# Shaping a nanobody against a GIY-YIG nuclease family protein

The target, a GIY-YIG nuclease family protein from Gammaproteobacteria, poses a mixed chemical problem. Across its helices and strands, greasy side chains lie beside acidic and basic ones, so a binder must cover nonpolar surface while accommodating nearby charges.

Target sequence: MWSLYLVRTACDRLYTGITTDVERRFRQHSKGRGAKALRGKGPLTLEFHTPIGDRAQASRVEYRVKQLTRAQKEAVLIRQALPEHCLEPL

Starting nanobody: QVQLQESGGGLVQAGGSLRLSCAASGTDLSINIVGWYRQAPGKERELVAGIRGDRPLVYADSVKGRFTISRDNAKNTVYLQMNSLKPEDTAVYYCAVVLPIQIPSGERYQYWGQGTQVTVSS

A model of the two together, with the target as the first chain:
Amino acid sequence: MWSLYLVRTACDRLYTGITTDVERRFRQHSKGRGAKALRGKGPLTLEFHTPIGDRAQASRVEYRVKQLTRAQKEAVLIRQALPEHCLEPL
Amino acid sequence: QVQLQESGGGLVQAGGSLRLSCAASGTDLSINIVGWYRQAPGKERELVAGIRGDRPLVYADSVKGRFTISRDNAKNTVYLQMNSLKPEDTAVYYCAVVLPIQIPSGERYQYWGQGTQVTVSS
């Protein structure tokens, strides 16, 4: 089961990722052992996560979520739900 | 334990203004995400505006330039100032709070108020 997650950096940027273990991956990022883009950007906040499905499905959702505007990502955090178009099959 | 109470609704003529309040107990709104939603009869609930800290995050296109979301930290209260009201703004307005995601469990908590009626007559 792959999940999509959003992380906020100390400089107020939103990072999108996918993982099979959200808690473990967030801990790796927080310790500077995760994504290069998040190193030195702490403290980090886990803002959102949701299960998606297999790796191929999660990769497609990740791509679509990365294309959202900042306002659209903030709406995800407020609603605690992804837009339906991000979840559509190919 | 977390409770939200909306107030400030009522009947107002088109072109008028109202200020809605969302007062919280059991949580500190300064660290939470707060949203105002509305639901008209027969329609789905829609996000109207959202705020985190002192930063408004989102406004629905239908209210942009007319509504303003803000916070008073001293009163643990979030406001929705509604200006230039139109009959289509008639709805029950709800506030909701999303607490920080709990670590390591990953649990998240969201709480809703009971709503306040806004009626805009033409």

Residues are numbered sequentially along each chain, without an antibody numbering scheme. All structures and binding effects here are model predictions, and experiments might show otherwise. Each design makes one swap in the best design so far, initially the starting nanobody, and only improvements carry forward.

## 1. R108->N

Problem: Binder R108, in CDR3, hydrogen-bonds to the target's H49 backbone and Q80, and rests against Q80. R108->N: keep or toss, binding-wise?

Solution: Toss; predicted binding worsens. Asparagine retains these interactions and others appear elsewhere, so the contacts do not explain the decline.

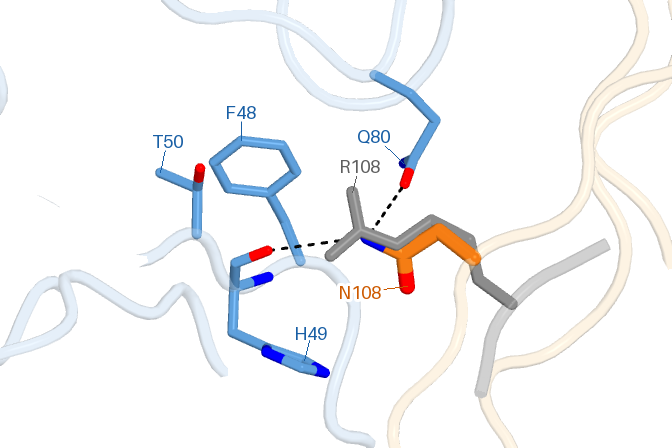
R108->N near target F48, H49, T50 and Q80, with the old side chain gray, the new one orange and target residues blue. In every panel, a dashed line is a polar contact in that particular model; only those that persist from model to model count as bonds in the text.

## 2. V98->L

Problem: Binder V98, in CDR3, lies against target Q80. Would V98->L likely compromise the hold on the target?

Solution: Unlikely; the predicted hold stays about the same. Leucine still meets Q80, while binder R108 trades its hydrogen bonds to H49 and Q80 for a salt bridge and backbone bond with target E47. These changes may roughly cancel.

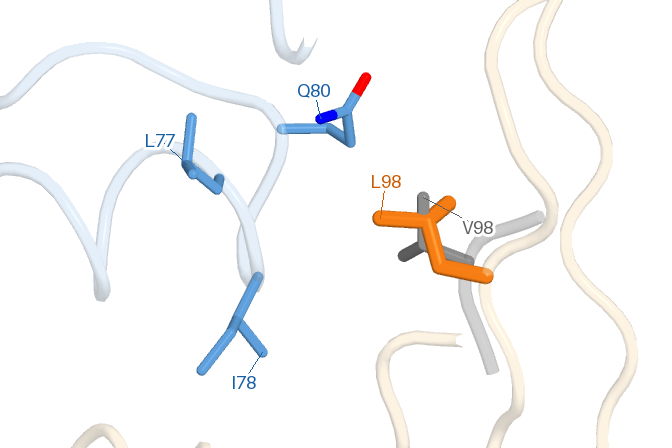
V98->L near target L77, I78 and Q80.

## 3. I101->L

Problem: Binder I101, in CDR3, covers the target strand at L46, E47, F48 and H49. Could you please tell me whether I101->L loses or gains predicted affinity?

Solution: It loses predicted affinity. Leucine keeps L46 and H49 but misses E47 and F48. The two side chains are equal in size, so branching probably matters.

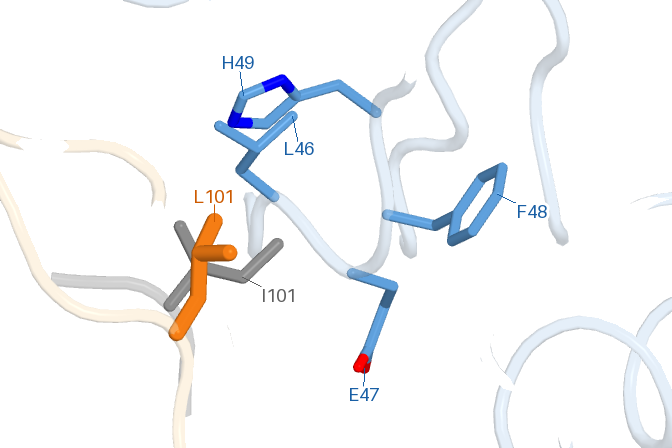
I101->L near target L46, E47, F48 and H49.

## 4. I101->V

Problem: Binder I101 again spans target L46 through H49. Were the binder to carry I101->V, how would it fare?

Solution: Likely worse than the best design so far. Valine also misses E47 and F48, and neighboring CDR3 contacts shift. It branches like isoleucine but is a carbon shorter, suggesting that reach matters too.

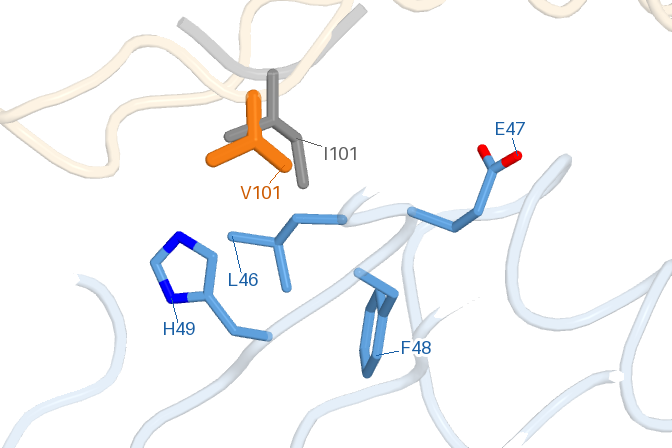
I101->V near target L46, E47, F48 and H49.

## 5. R52->Y

Problem: Binder R52, in CDR2, forms a salt bridge with target E47 but sits near the positive target R8. What does R52->Y do to predicted affinity?

Solution: It lowers predicted affinity. Tyrosine only grazes E47. The salt bridge is apparently worth more than relief from the like charge.

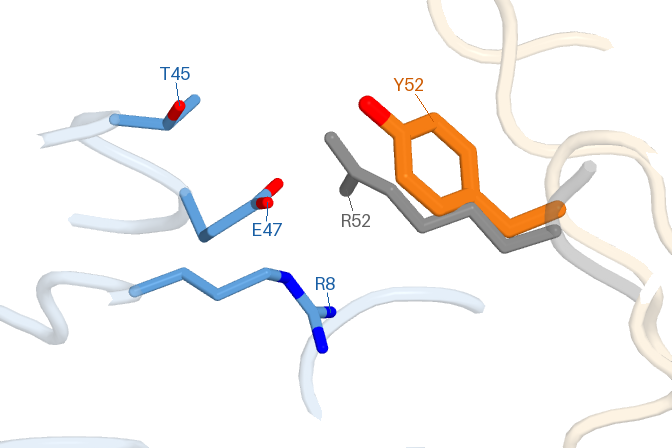
R52->Y near target R8, T45 and E47.

## 6. P104->S

Problem: Binder P104, in CDR3, leans on E23 in a target helix. Is P104->S tolerated without loss of predicted affinity?

Solution: Yes, with predicted affinity essentially unchanged. Serine merely brushes target E23 and R27, while binder I103 picks up target L46. The proline ring seems dispensable here.

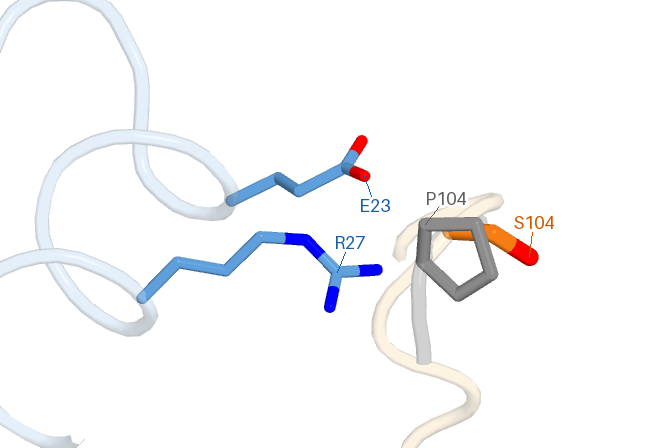
P104->S near target E23 and R27.

## 7. G50->P

Problem: Binder G50, in CDR2, makes only glancing contact with target I78. G50->P: keep or toss?

Solution: Toss; predicted binding is far worse. No reliable bound arrangement emerges, so the cause is uncertain. Proline restricts the backbone and removes its amide hydrogen, which may disturb the nanobody's fold.

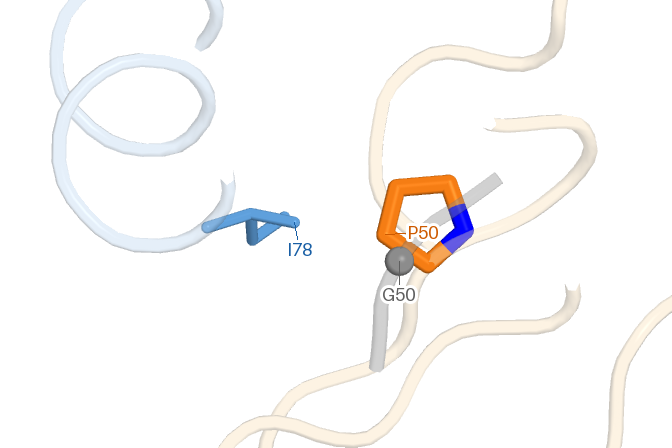
G50->P near target I78.

## 8. I33->S

Problem: Binder I33, in CDR1, nestles against L77 and I78 of a target helix. Would I33->S likely compromise the hold?

Solution: Unlikely; the predicted hold is about the same. Serine keeps I78 but loses L77. Binder L57 also leaves I78, while binder I103 gains target L46. A large greasy side chain appears unnecessary at 33.

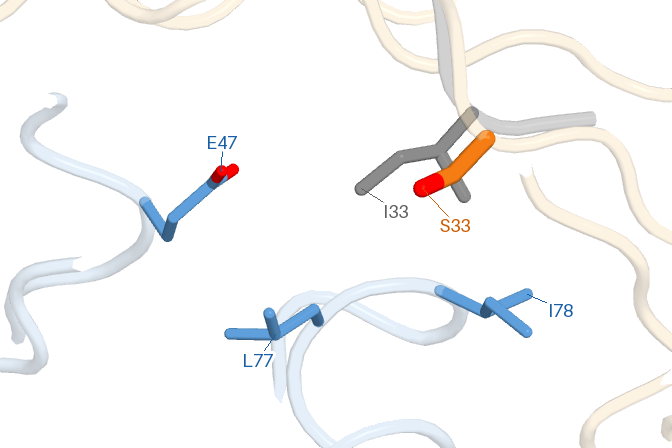
I33->S near target E47, L77 and I78.

## 9. Q110->W

Problem: Binder Q110, in CDR3, just skims target I78. I would be grateful to know whether Q110->W loses or gains predicted affinity.

Solution: It loses a great deal of predicted affinity. The complex cannot be modelled with confidence. The bulky indole may crowd the end of the target helix, but that is conjecture.

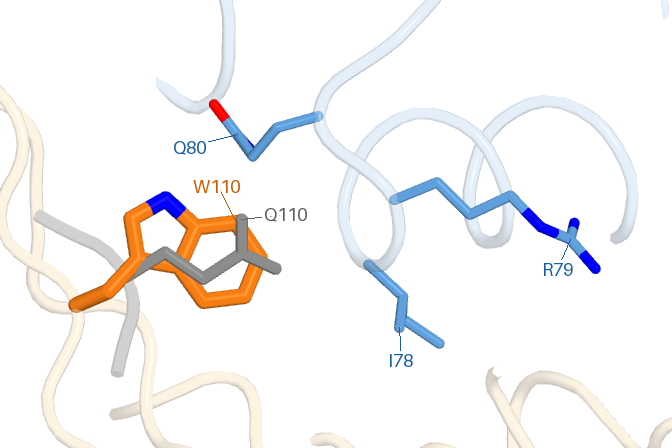
Q110->W near target I78, R79 and Q80.

## 10. I33->L

Problem: Binder I33 touches target L77 and I78. How would a binder carrying I33->L fare?

Solution: Likely on par with the best design so far. Leucine retains both contacts, though binder L57 and V58 slip off I78. Together with serine, this suggests a permissive position.

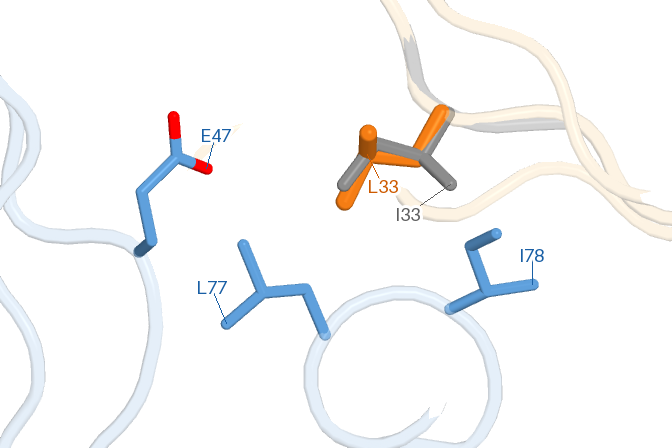
I33->L near target E47, L77 and I78.

## 11. R52->F

Problem: Binder R52 pairs with target E47, close to target R8. What does R52->F do to predicted affinity?

Solution: Predicted affinity falls. Phenylalanine finds no lasting contact with the target. As with tyrosine, a neutral ring seems a poor substitute for a charge pair.

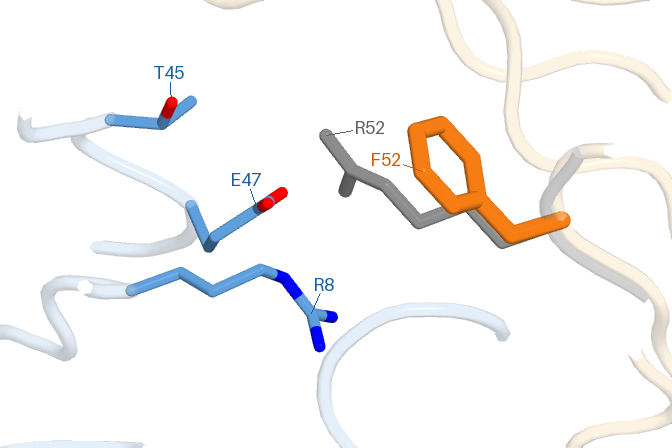
R52->F near target R8, T45 and E47.

## 12. G106->L

Problem: Binder G106, in CDR3, hydrogen-bonds through its backbone to target H49. Is G106->L tolerated without loss of predicted affinity?

Solution: Yes, and predicted affinity improves greatly. Leucine keeps the backbone bond and adds packing against target V22, E23 and H49, probably filling space that glycine leaves empty between helix and strand. This becomes the best design so far.

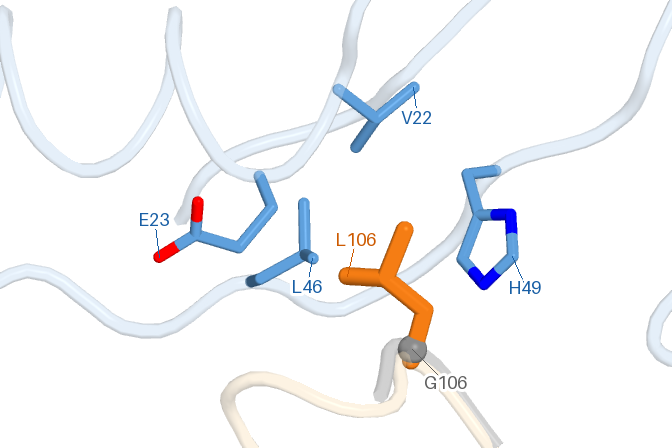
G106->L near target V22, E23, L46 and H49.

## 13. I31->S

Problem: Binder I31, in CDR1, has no consistent contact with the target. I31->S: keep or toss?

Solution: Either; predicted binding is essentially unaffected. Serine also stays clear of the target, which probably explains the indifference. I31 is retained.

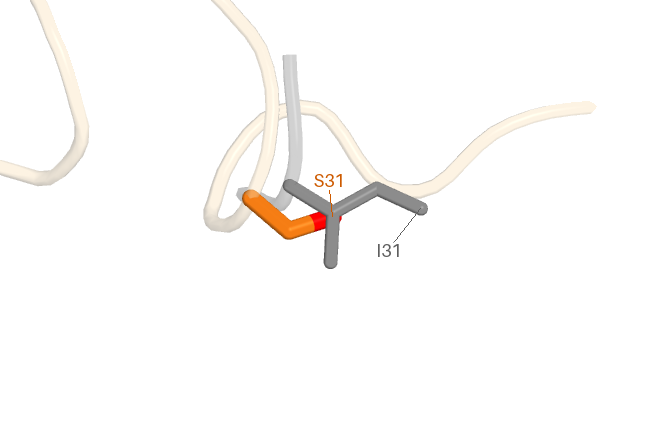
I31->S, with no target residue close enough to draw.

## 14. L106->Y

Problem: Binder L106 sits against target V22, E23 and H49, with a backbone bond to H49. Would L106->Y likely compromise the hold?

Solution: Yes, the predicted hold weakens. Tyrosine keeps the bond and E23 but trades packing on V22 and H49 for L46. Binder I101, I103 and P104 lose target H49, F26 and E23, respectively. The ring may be too large, displacing the loop.

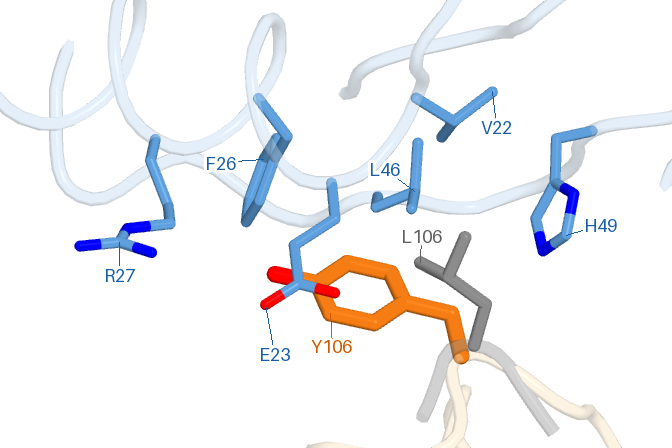
L106->Y near target V22, E23, F26, R27, L46 and H49.

## 15. I101->N

Problem: Binder I101 lies along target L46 through H49. Please tell me, does I101->N lose or gain predicted affinity?

Solution: It loses predicted affinity heavily, and no trustworthy complex is found. A polar amide plausibly suits the greasy L46 and F48 poorly, extending the pattern from leucine and valine.

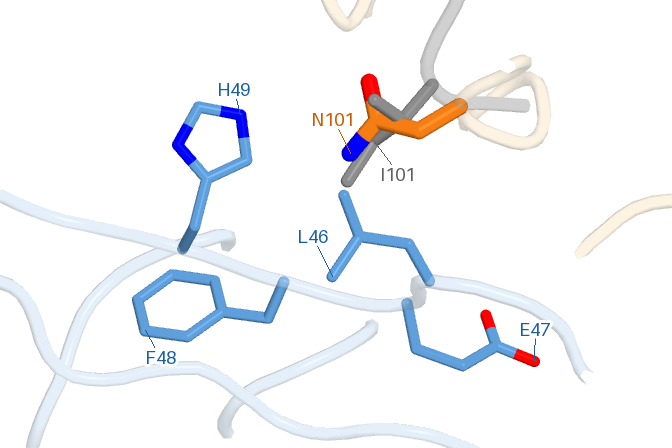
I101->N near target L46, E47, F48 and H49.

## 16. I103->P

Problem: Binder I103, in CDR3, rests on F26 in a target helix. Were the binder to carry I103->P, how would it fare?

Solution: Likely better, so this becomes the best design so far. Proline touches both F26 and L46. Binder Y37 gains target R79, and binder R108 and Q110 gain bonds to the backbones of target Q80 and I78, respectively, although I101 lets go of E47 and H49. The ring may steady the loop in a favorable shape.

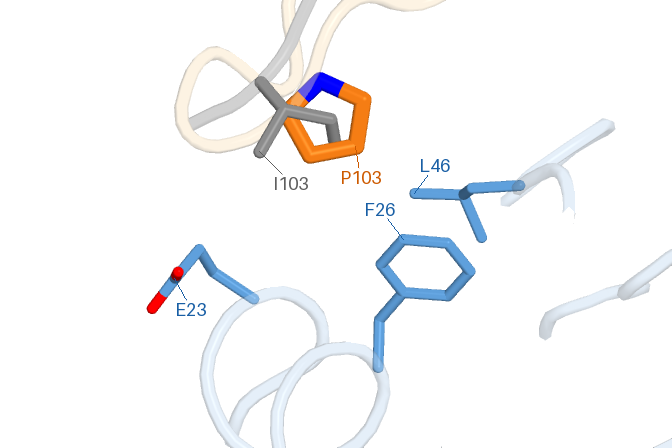
I103->P near target E23, F26 and L46.

## 17. P104->E

Problem: Binder P104 abuts target E23. What does P104->E do to predicted affinity?

Solution: It lowers predicted affinity. Glutamate hardly reaches E23. Binder P103 loses target L46 and binder R108 loses its bond to the Q80 backbone, though I101 regains E47 and H49. Since serine is tolerated in the starting design, repulsion from E23 is a likelier cause than losing proline.

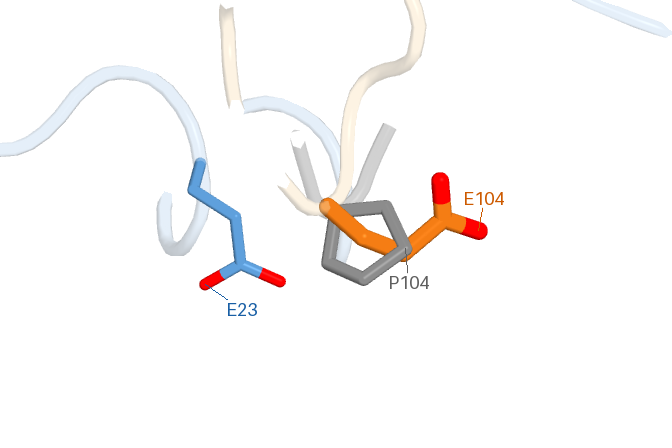
P104->E near target E23.

## 18. V58->E

Problem: Binder V58, in CDR2, fits against target A71, E74, A75 and I78 along a helix. Is V58->E tolerated without loss of predicted affinity?

Solution: No, predicted affinity is lost. Glutamate only grazes A71, A75 and I78, and the binder's Y37 and Q110 lose target R79 and I78, respectively. An acid probably fits badly on this largely nonpolar face beside E74.

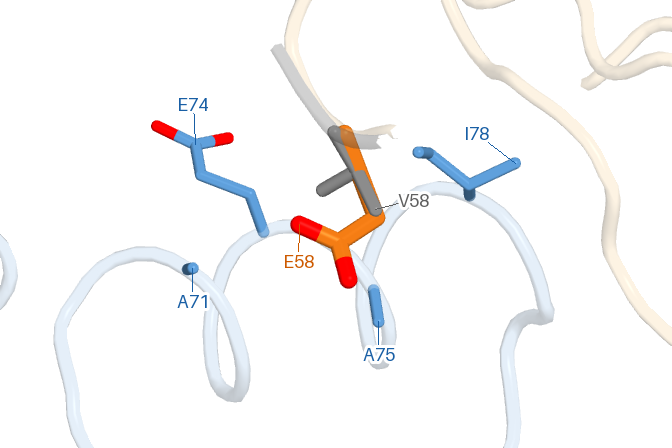
V58->E near target A71, E74, A75 and I78.

## What this target wants

The best design overall carries G106->L and I103->P. Its interface is modelled with confidence, and it is predicted to bind far better than the starting nanobody.

Final sequence: QVQLQESGGGLVQAGGSLRLSCAASGTDLSINIVGWYRQAPGKERELVAGIRGDRPLVYADSVKGRFTISRDNAKNTVYLQMNSLKPEDTAVYYCAVVLPIQPPSLERYQYWGQGTQVTVSS

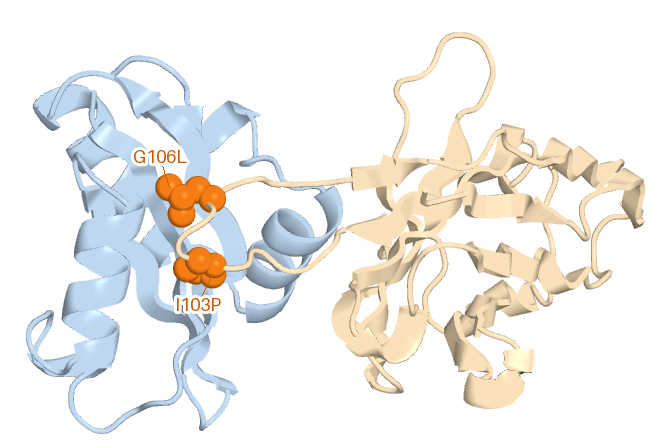
The final complex, with the target pale blue, the binder pale orange and side chains that differ from the start as orange spheres.

The predictions favor closely fitted nonpolar side chains in CDR3: isoleucine at 101 against target L46 and F48, proline at 103 against F26 and L46, and leucine at 106 against V22, E23 and H49. They favor arginine at 52, paired with target E47, and arginine over asparagine at 108. Binder V58 covers the helix bearing target I78, alongside Y37, L47 and L57, three positions left untested. Binder positions 31, 33 and 98 accept the swaps tried.

The predictions argue against acids at 58 and 104, near target glutamates, and aromatic rings at 52, 106 and 110. They also disfavor proline at 50 and every replacement tried at 101, even the closely related leucine and valine.